# Minibinder mutations against a Desulfofundulus IrrE N-terminal-like domain-containing protein

The target is an IrrE N-terminal-like domain-containing protein from Desulfofundulus.

Target sequence: MMFDRILKTVKSLIEKHGLLHPREMAERCGLLVLEIPYRRLHGISFFFAGLRVIAVDSSLPPYRKNGTLFHEITHQILHPGMTRFFIETIPTKRPARYELEADLGGLIYALMWDKQGFEDSGYNVYRFAELYGFCRAAADLVISNLETRGSELLRIMGYEVPNPEDWVP

Starting binder: MTFDELWDFYLKNKKDGGASRVRSIKYFVVRSFVRYIFEELDLLDDDSDESIEELVEELLKYI

Modelled complex:
């Protein structure tokens, strides 16, 4: 239920705008991305003066910056009402479930966007998620769905998977 | 007073004040908002003032 809703939403976003770099996608979604050098910042989002802002710690490694952007983009597309409430009231009081959903959507987007990075990880979802800073629970959900849906899910995410028919021992 | 009310106060006064006064009010409102965000996120410390100022300066480029 959760997985399919998030997969559909991420696919729709990509179909609408293209398979864009997360910074470019944030801009296409009307989000102002600012980088500020503060190690405790990590990433925050807020709404002020008509602007939807994502502020990211500029000192993060590139993979972690992109992971933060994927995470915050997912909030904006999955939780538009809740995101507005958080931004206008108290940004740190997001429910744990919504944070998991943001990481899951971010991981799905990253898997579709960075196919080379997933290949370089040895097609290891845990290593790939760790690289971007996504939580283990998000990786667990991807793995669970790969186990139940197999190559169908990989094809949906844009991977080429050999059919048993095409493979002759 | 909410930050929307402070911003509206700025907007109402920006035509009636001098350029320096308008910039000072604008800066005050934006800085107050950013500092409030940092306080609510427990990000305030000896090092945060520089980061607050930098975020304020970046935001001011767009508003």
């Amino acid at each position: 239920m959760m997985f399919d809703r998030i997969l559909k939403t991420v696919k729709s976003l990509i179909e609408k705008h293209g398979l864009l770099h997360p910074r470019e996608m944030a801009e296409r979604c009307g989000l102002l991305v600012l980088e500020i050098p503060y190690r405790r910042l990590h990433g925050i989002s807020f709404f002020f003066a008509g602007l939807r802002v994502i502020a990211v710690d500029s000192s993060l490694p590139p993979y972690r910056k992109n992971g933060t952007l994927f995470h915050e983009i997912t909030h904006q597309i999955l939780h538009p009402g809740m995101t507005r409430f958080f931004i206008e009231t108290i940004p740190t009081k997001r429910p744990a479930r919504y944070e998991l959903e943001a990481d899951l959507g971010g991981l799905i987007y990253a898997l579709m966007w960075d196919k080379q990075g997933f290949e370089d990880s040895g097609y290891n979802v845990y290593r790939f998620a760790e690289l971007y800073g996504f939580c283990r629970a998000a990786a667990d959900l991807v793995i669970s769905n790969l186990e139940t849906r197999g190559s169908e899910l990989l094809r949906i995410m844009g991977y080429e998977v050999p059919n048993p028919e095409d493979w002759v021992p | 007073m909410t930050f929307d009310e402070l911003w509206d106060f700025y907007l109402k006064n920006k035509k009636d004040g001098g350029a320096s006064r308008v910039r000072s009010i604008k800066y005050f409102v934006v800085r107050s908002f950013v500092r409030y965000i940092f306080e609510e996120l427990d990000l305030l410390d000896d090092d945060s003032d520089e980061s607050i100022e930098e975020l304020v300066e970046e935001l001011l480029k767009y508003i």

Every structure and effect described here was computed from a predicted complex, and none was measured.

## Helices 2 and 3 along the target's surface

Carrying L41F/E58K/Y62K, the binder was predicted to attach about as firmly as the starting design, which remained the baseline. In helix 2, F41 kept the leucine's contact with target I44 and traded target T92 for P91. In helix 3, the lysines still lay against target L34 and L32, and K58 added a hydrogen bond to the backbone of target E35. Binder L59 and I63 lost contacts, so gains and losses may have cancelled.

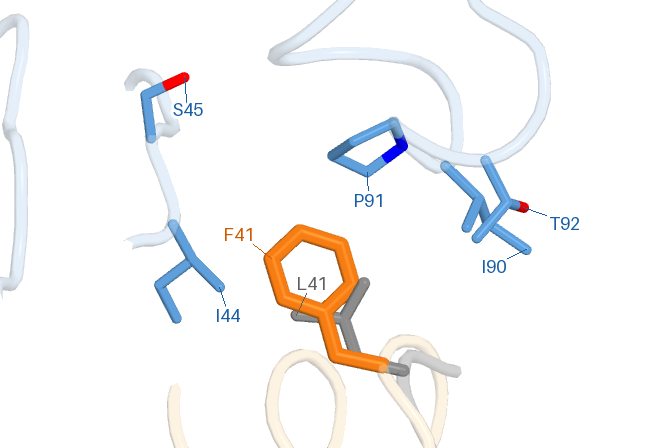
L41F near target I44, P91 and T92, with the old side chain gray, the new one orange and target residues blue. Here and below, any dashes link polar atoms that lie close in one sampled model; the discussion ignores those that don't recur across predictions.

Model output for S51A/E58L showed improved binding, and this variant became the baseline. A51 gave up the serine's hydrogen bond to the backbone of target P37 but stayed against target Y38. L58 touched target L34, as the glutamate had. Both helix 3 positions face hydrophobic side chains, so making them nonpolar plausibly helped, though their effects cannot be separated.

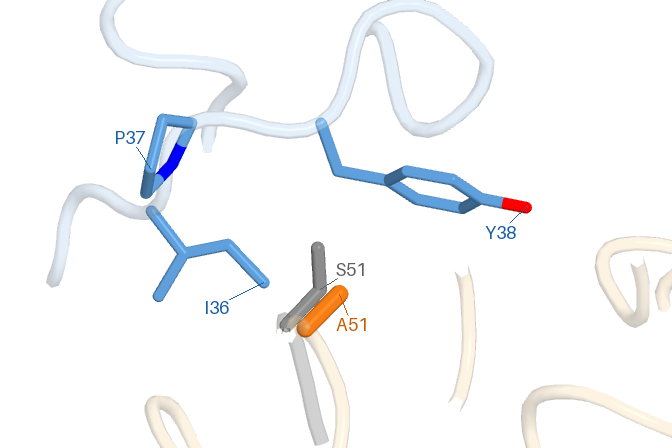
S51A beside target I36, P37 and Y38.

The F38V/L41F/L55V mutations sharply reduced predicted affinity, and the model could no longer place the binder reliably. In the baseline, F38 rested on target Y38, L41 on target I44 and I90, and L55 among target L34, I36, F46 and A55. Since L41F had been tolerated in another combination, I suspect the valines, which may have been too short to fill those spaces.

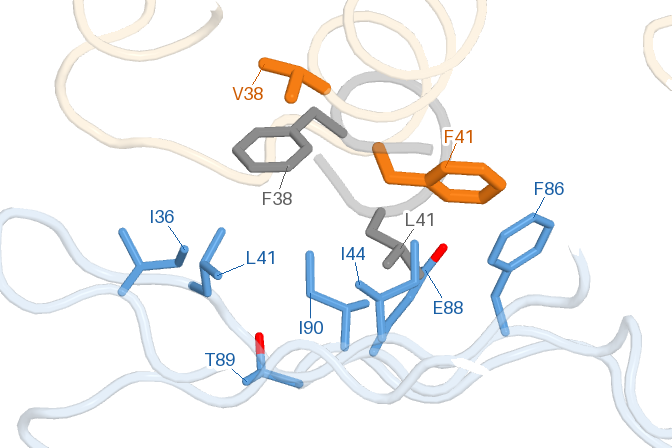
L41F and F38V, with target residues including I36, L41, I44 and I90.

It seemed from the prediction that E54R/L55E, placed in the baseline, was very unfavorable to binding. No trustworthy complex emerged. E54 had lain against target I36 and P37, while L55 sat in the hydrophobic patch beside them. Burying a carboxylate there would be costly, making L55E the likelier cause.

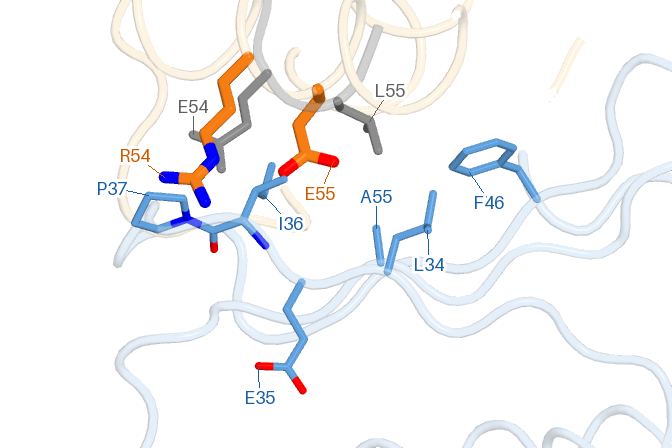
L55E and E54R laid onto the earlier design's pose, near target L34, I36, P37 and F46.

## The loop beside target Y38 and R40

With V30T/D45S, the binder was expected to attach more firmly, and both mutations were carried forward. T30 in helix 2 touched target F48 just as the similarly shaped valine had. In the loop, S45 kept a hydrogen bond to target Y38 and lay against target R40, giving up the aspartate's salt bridge to it. The contacts do not explain the gain, but that salt bridge was apparently dispensable.

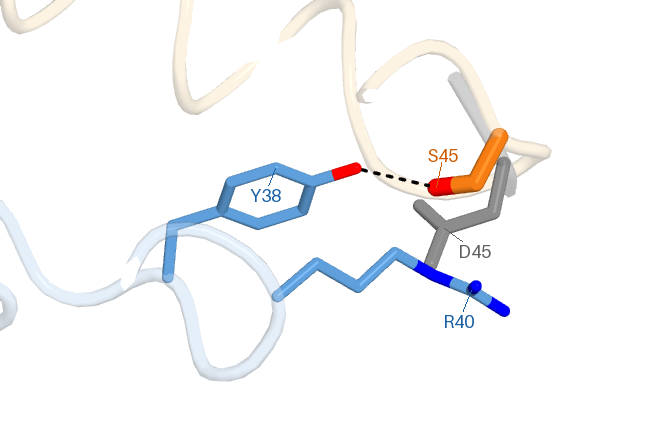
D45S next to target Y38 and R40.

For S45D/S48M/I63F, the model indicated severely impaired binding. The restored D45 hydrogen-bonded to target Y38 without recovering its salt bridge. At the start of helix 3, M48 only grazed target Y38, where the serine had fitted closely. The C-terminal F63 kept contacts with target F48, A49 and L51 and added L32. Extra contacts also appeared elsewhere, so the size of the loss has no clear structural explanation.

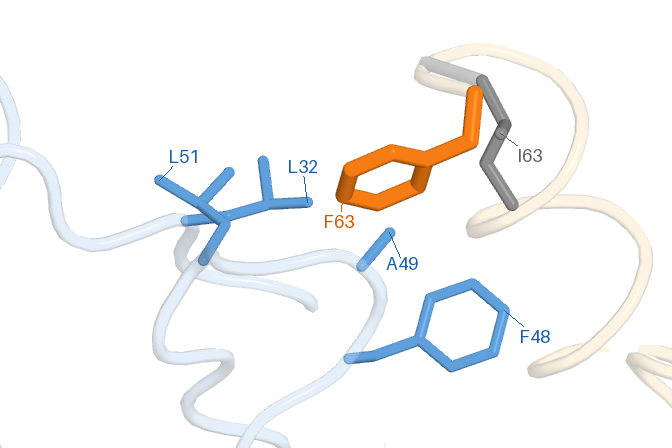
I63F near target L32, F48, A49 and L51, with the old binder laid onto the new pose.

## The face around target F46 and F48

The V22A/I37L pair enhanced predicted affinity and became the baseline. Position 22 had no consistent target contact with either residue. Further along helix 2, I37 had been touching target F85, whereas L37 settled against target I44 and F46. Leucine branches further from the backbone and may reach this hydrophobic strand better, although a contribution from V22A cannot be excluded.

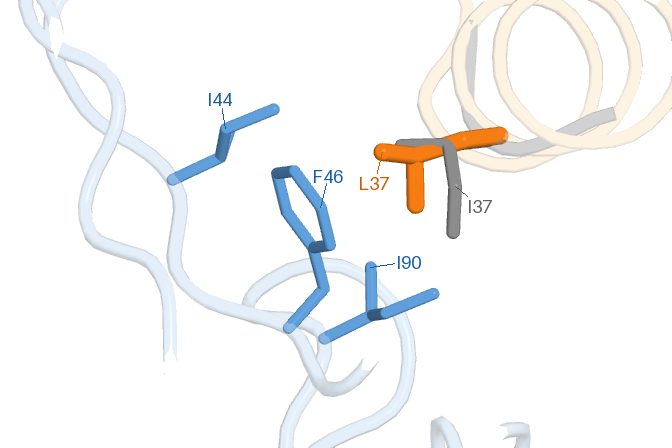
I37L near target I44, F46 and I90, with the old binder laid onto the new pose.

Placed in the baseline, F33M/I63K appeared highly unfavorable to modelled binding, leaving the binder's position uncertain. F33 in helix 2 had met target F46 and F48, and I63 had covered target F48, A49 and L51. Losing an aromatic ring and putting a charge at the hydrophobic C-terminal contact could each have hurt.

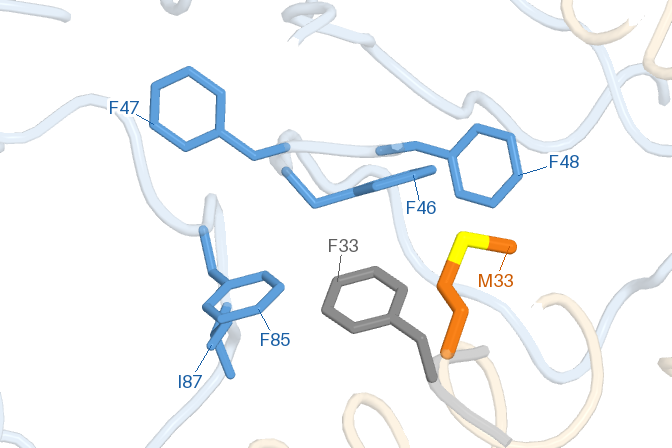
F33M, with target residues including F46, F47 and F48.

Carrying F33Y/I63K, the binder was predicted to attach far less firmly. Y33 preserved the contacts with target F46 and F48 and added a hydrogen bond to the backbone of target F47. K63, however, found no stable partner, and binder L37 lost target I44. I63K was shared with the previous variant, which makes it a reasonable suspect, but it was never tested alone.

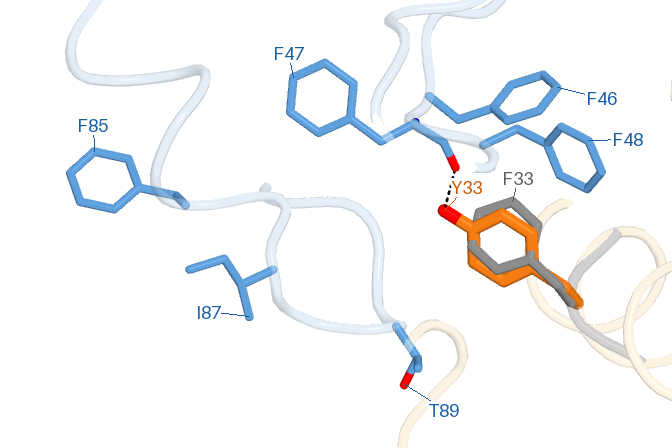
F33Y, with target residues including F46, F47 and F48.

Model output for D16N/V29I/E54K pointed to improved binding, and all three mutations joined the baseline. Loop position 16 stayed clear of the target. In helix 2, I29 reached target F48, which the shorter valine had not consistently done, and binder E40 picked up target I90. K54 kept target P37 but lost I36. Better coverage of target F48 may explain the gain. The tolerated positive charge at 54 also strengthened the case against L55E in the earlier pair.

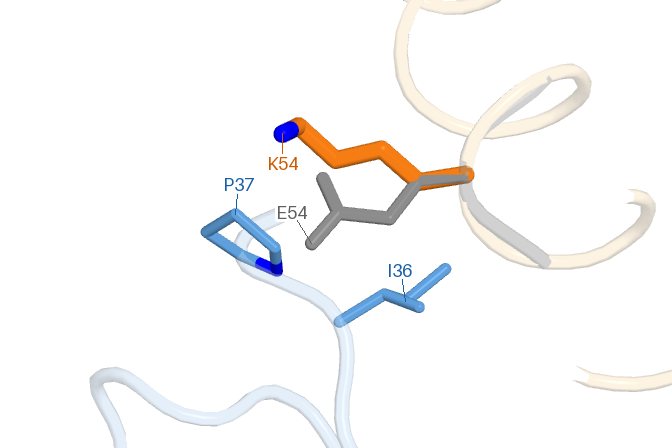
E54K beside target I36 and P37.

## The edges of the interface and beyond

The E40R/S45G/L59W combination reduced predicted affinity. Binder R40, near the end of helix 2, touched target P91 instead of I90. G45 lacked the hydroxyl that had hydrogen-bonded to target Y38. In helix 3, W59 kept target F46 and exchanged L34 for F48 and V53, while binder T30 lost target F48. The bulky indole may have crowded that patch, and the missing loop hydrogen bond could have added to the cost.

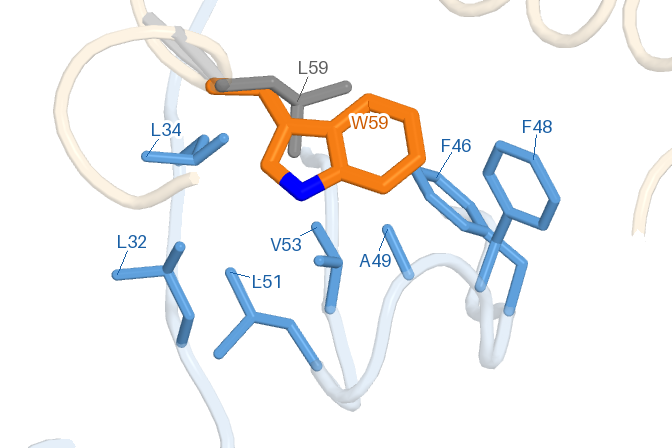
L59W, with target residues including L34, F46, F48 and V53.

In the model, D4E/E40K/Y62K seemed inconsequential for binding, so the baseline stayed. E4 in helix 1 left a negative charge near target E88, as the aspartate had. K40 shifted from target I90 to P91, and K62 took over the tyrosine's contact with target L32. Y62K had now appeared in two neutral variants, suggesting that lysine's aliphatic stem suffices at this edge.

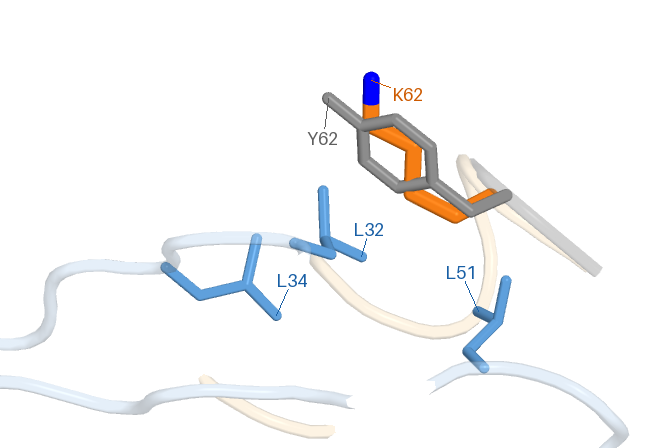
Y62K near target L32, L34 and L51.

With L37K/E40I, the binder was expected to attach much less firmly, and no dependable binding mode was found. L37 had been seated against target I44 and F46, and E40 against target I90. Position 40 had just tolerated a charge reversal, so lysine at the hydrophobic position 37 seems the more probable cause.

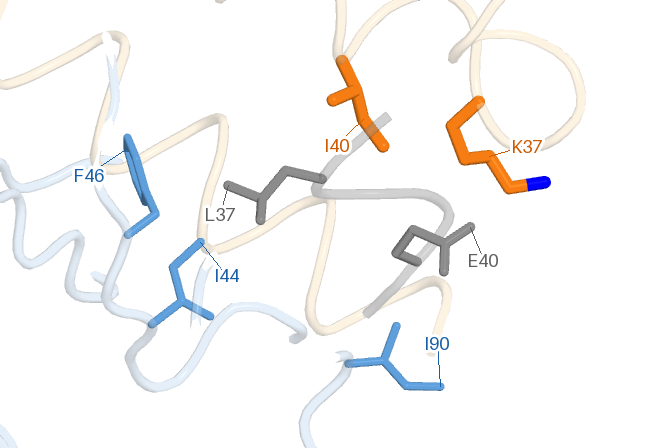
L37K and E40I laid onto the earlier design's pose, near target I44, F46 and I90.

The model returned essentially unaltered binding for K15G/Y27R, and neither mutation was kept. Position 15 in the first loop and position 27 in helix 2 made no lasting target contact before or after, which probably explains the indifference. New contacts from binder K54 to target I36 and binder Y62 to target L51 brought no evident benefit.

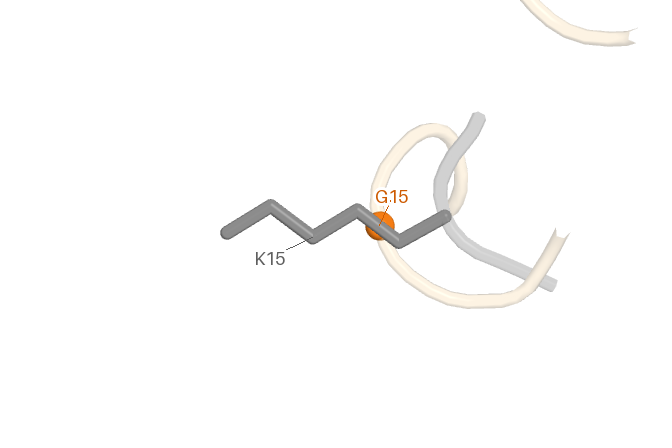
K15G, with no target residue close enough to be drawn.

## The central loop and its flanking helices

The T30F/E40L mutations greatly reduced predicted affinity. F30 still touched target F48, but the binder shifted, and W7 in helix 1 lost target F48 and A49. L40 did not retain the glutamate's contact with target I90. Valine and threonine had both fitted at 30, so a phenyl ring may have been too large and pushed the binder out of position.

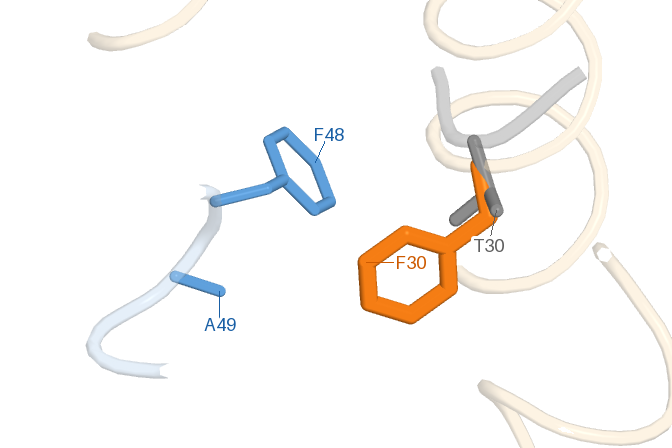
T30F beside target F48 and A49.

It seemed that L43N/L44M/D47Y was unfavorable to modelled binding. L43 had made a backbone hydrogen bond to target Y38 and nestled against target R40, L41 and I44, but N43 held none of these. Positions 44 and 47 only brushed the target before and after. Binder S45 also lost its hydrogen bond to target Y38, suggesting that the leucine had helped seat the whole loop.

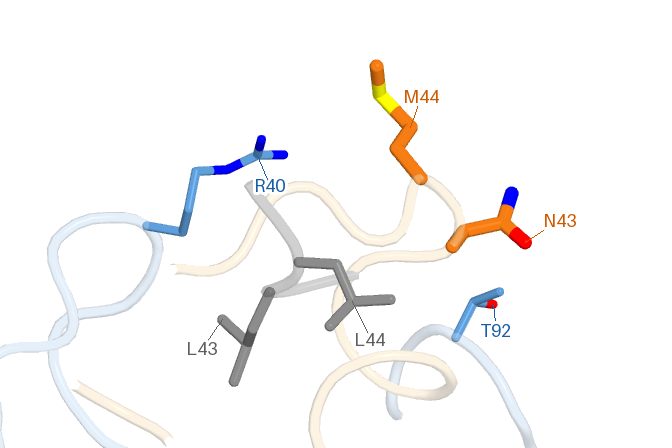
L43N and L44M near target R40 and T92, with the old binder laid onto the new pose.

Carrying F33W/L37Q/L43F, the binder was predicted to hold on far more weakly. W33 kept target F46 and F48 and reached I87. F43 kept the backbone hydrogen bond to target Y38, but its ring lay against target Y38 and L41, leaving R40 and I44. Q37 abandoned target I44 and F46 and merely skimmed F86. As with L37K, a polar residue at 37 is a plausible cause, though the larger aromatics may share the blame.

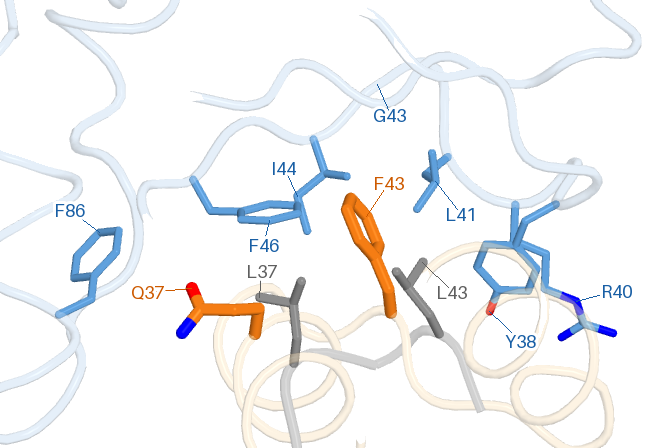
L43F and L37Q, with target residues including Y38, R40, L41, I44, F46 and F86.

Model output for D42S/L55H/L58W showed badly impaired binding, with no credible placement of the binder. D42 had hydrogen-bonded to target R40 through the backbone, an interaction serine could in principle retain. L55 had contacted target L34, I36 and F46, and L58 target L34. Histidine may be too polar and rigid for position 55, and tryptophan too bulky beside it.

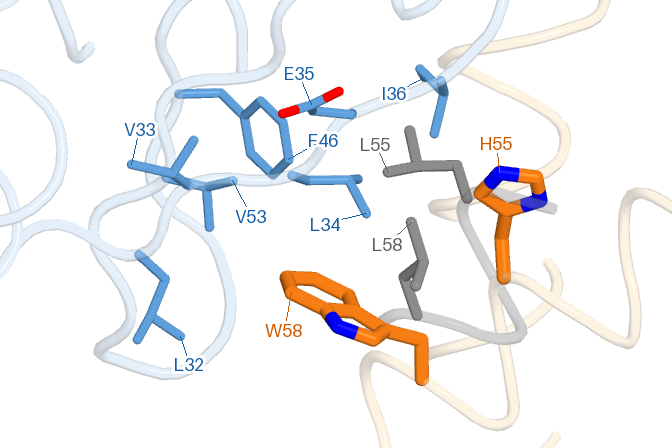
L55H and L58W, with target residues including L32, L34, I36 and F46.

## The interface as a whole

The best design was the baseline established by D16N/V29I/E54K, which also carried S51A/E58L, V30T/D45S and V22A/I37L. Its interface was confidently modelled, and its predicted binding was far better than that of the starting design.

Final binder: MTFDELWDFYLKNKKNGGASRARSIKYFITRSFVRYLFEELDLLSDDSDEAIEKLVELLLKYI

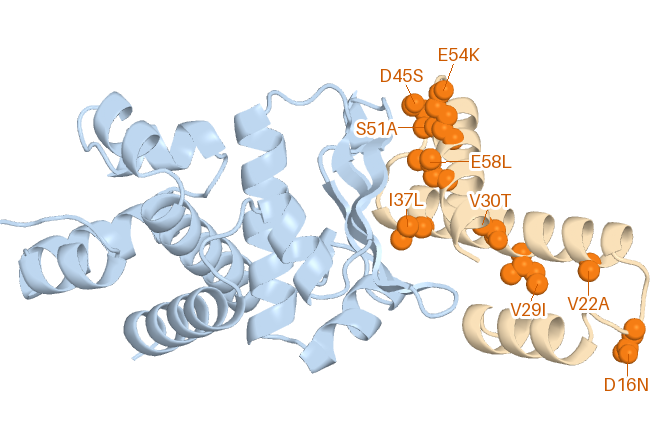
The final complex, with the target pale blue, the binder pale orange and side chains that differ from the start as orange spheres.

The predictions favor close-fitting hydrophobic coverage of the target's strands. Binder W7, I29, a small residue at 30 and F33 surround target F48. Leucines at 37, 55, 58 and 59 cover target L34, I36, I44 and F46, while I63 meets target A49 and L51. Around target Y38 and R40, the preferred arrangement has F38, L43, backbone hydrogen bonds from the loop, serine at 45 and small residues at 48 and 51. Edge positions 40, 54 and 62 can accept lysine.

Because mutations always came in groups, the warnings are inferences. The predictions argue against polar or charged residues at 37, 55 and 63, shortening 38 or 55, replacing F33 or L43, and large aromatics at 30, 58 or 59. They favor a snug nonpolar fit at the core, with charges left at the rim.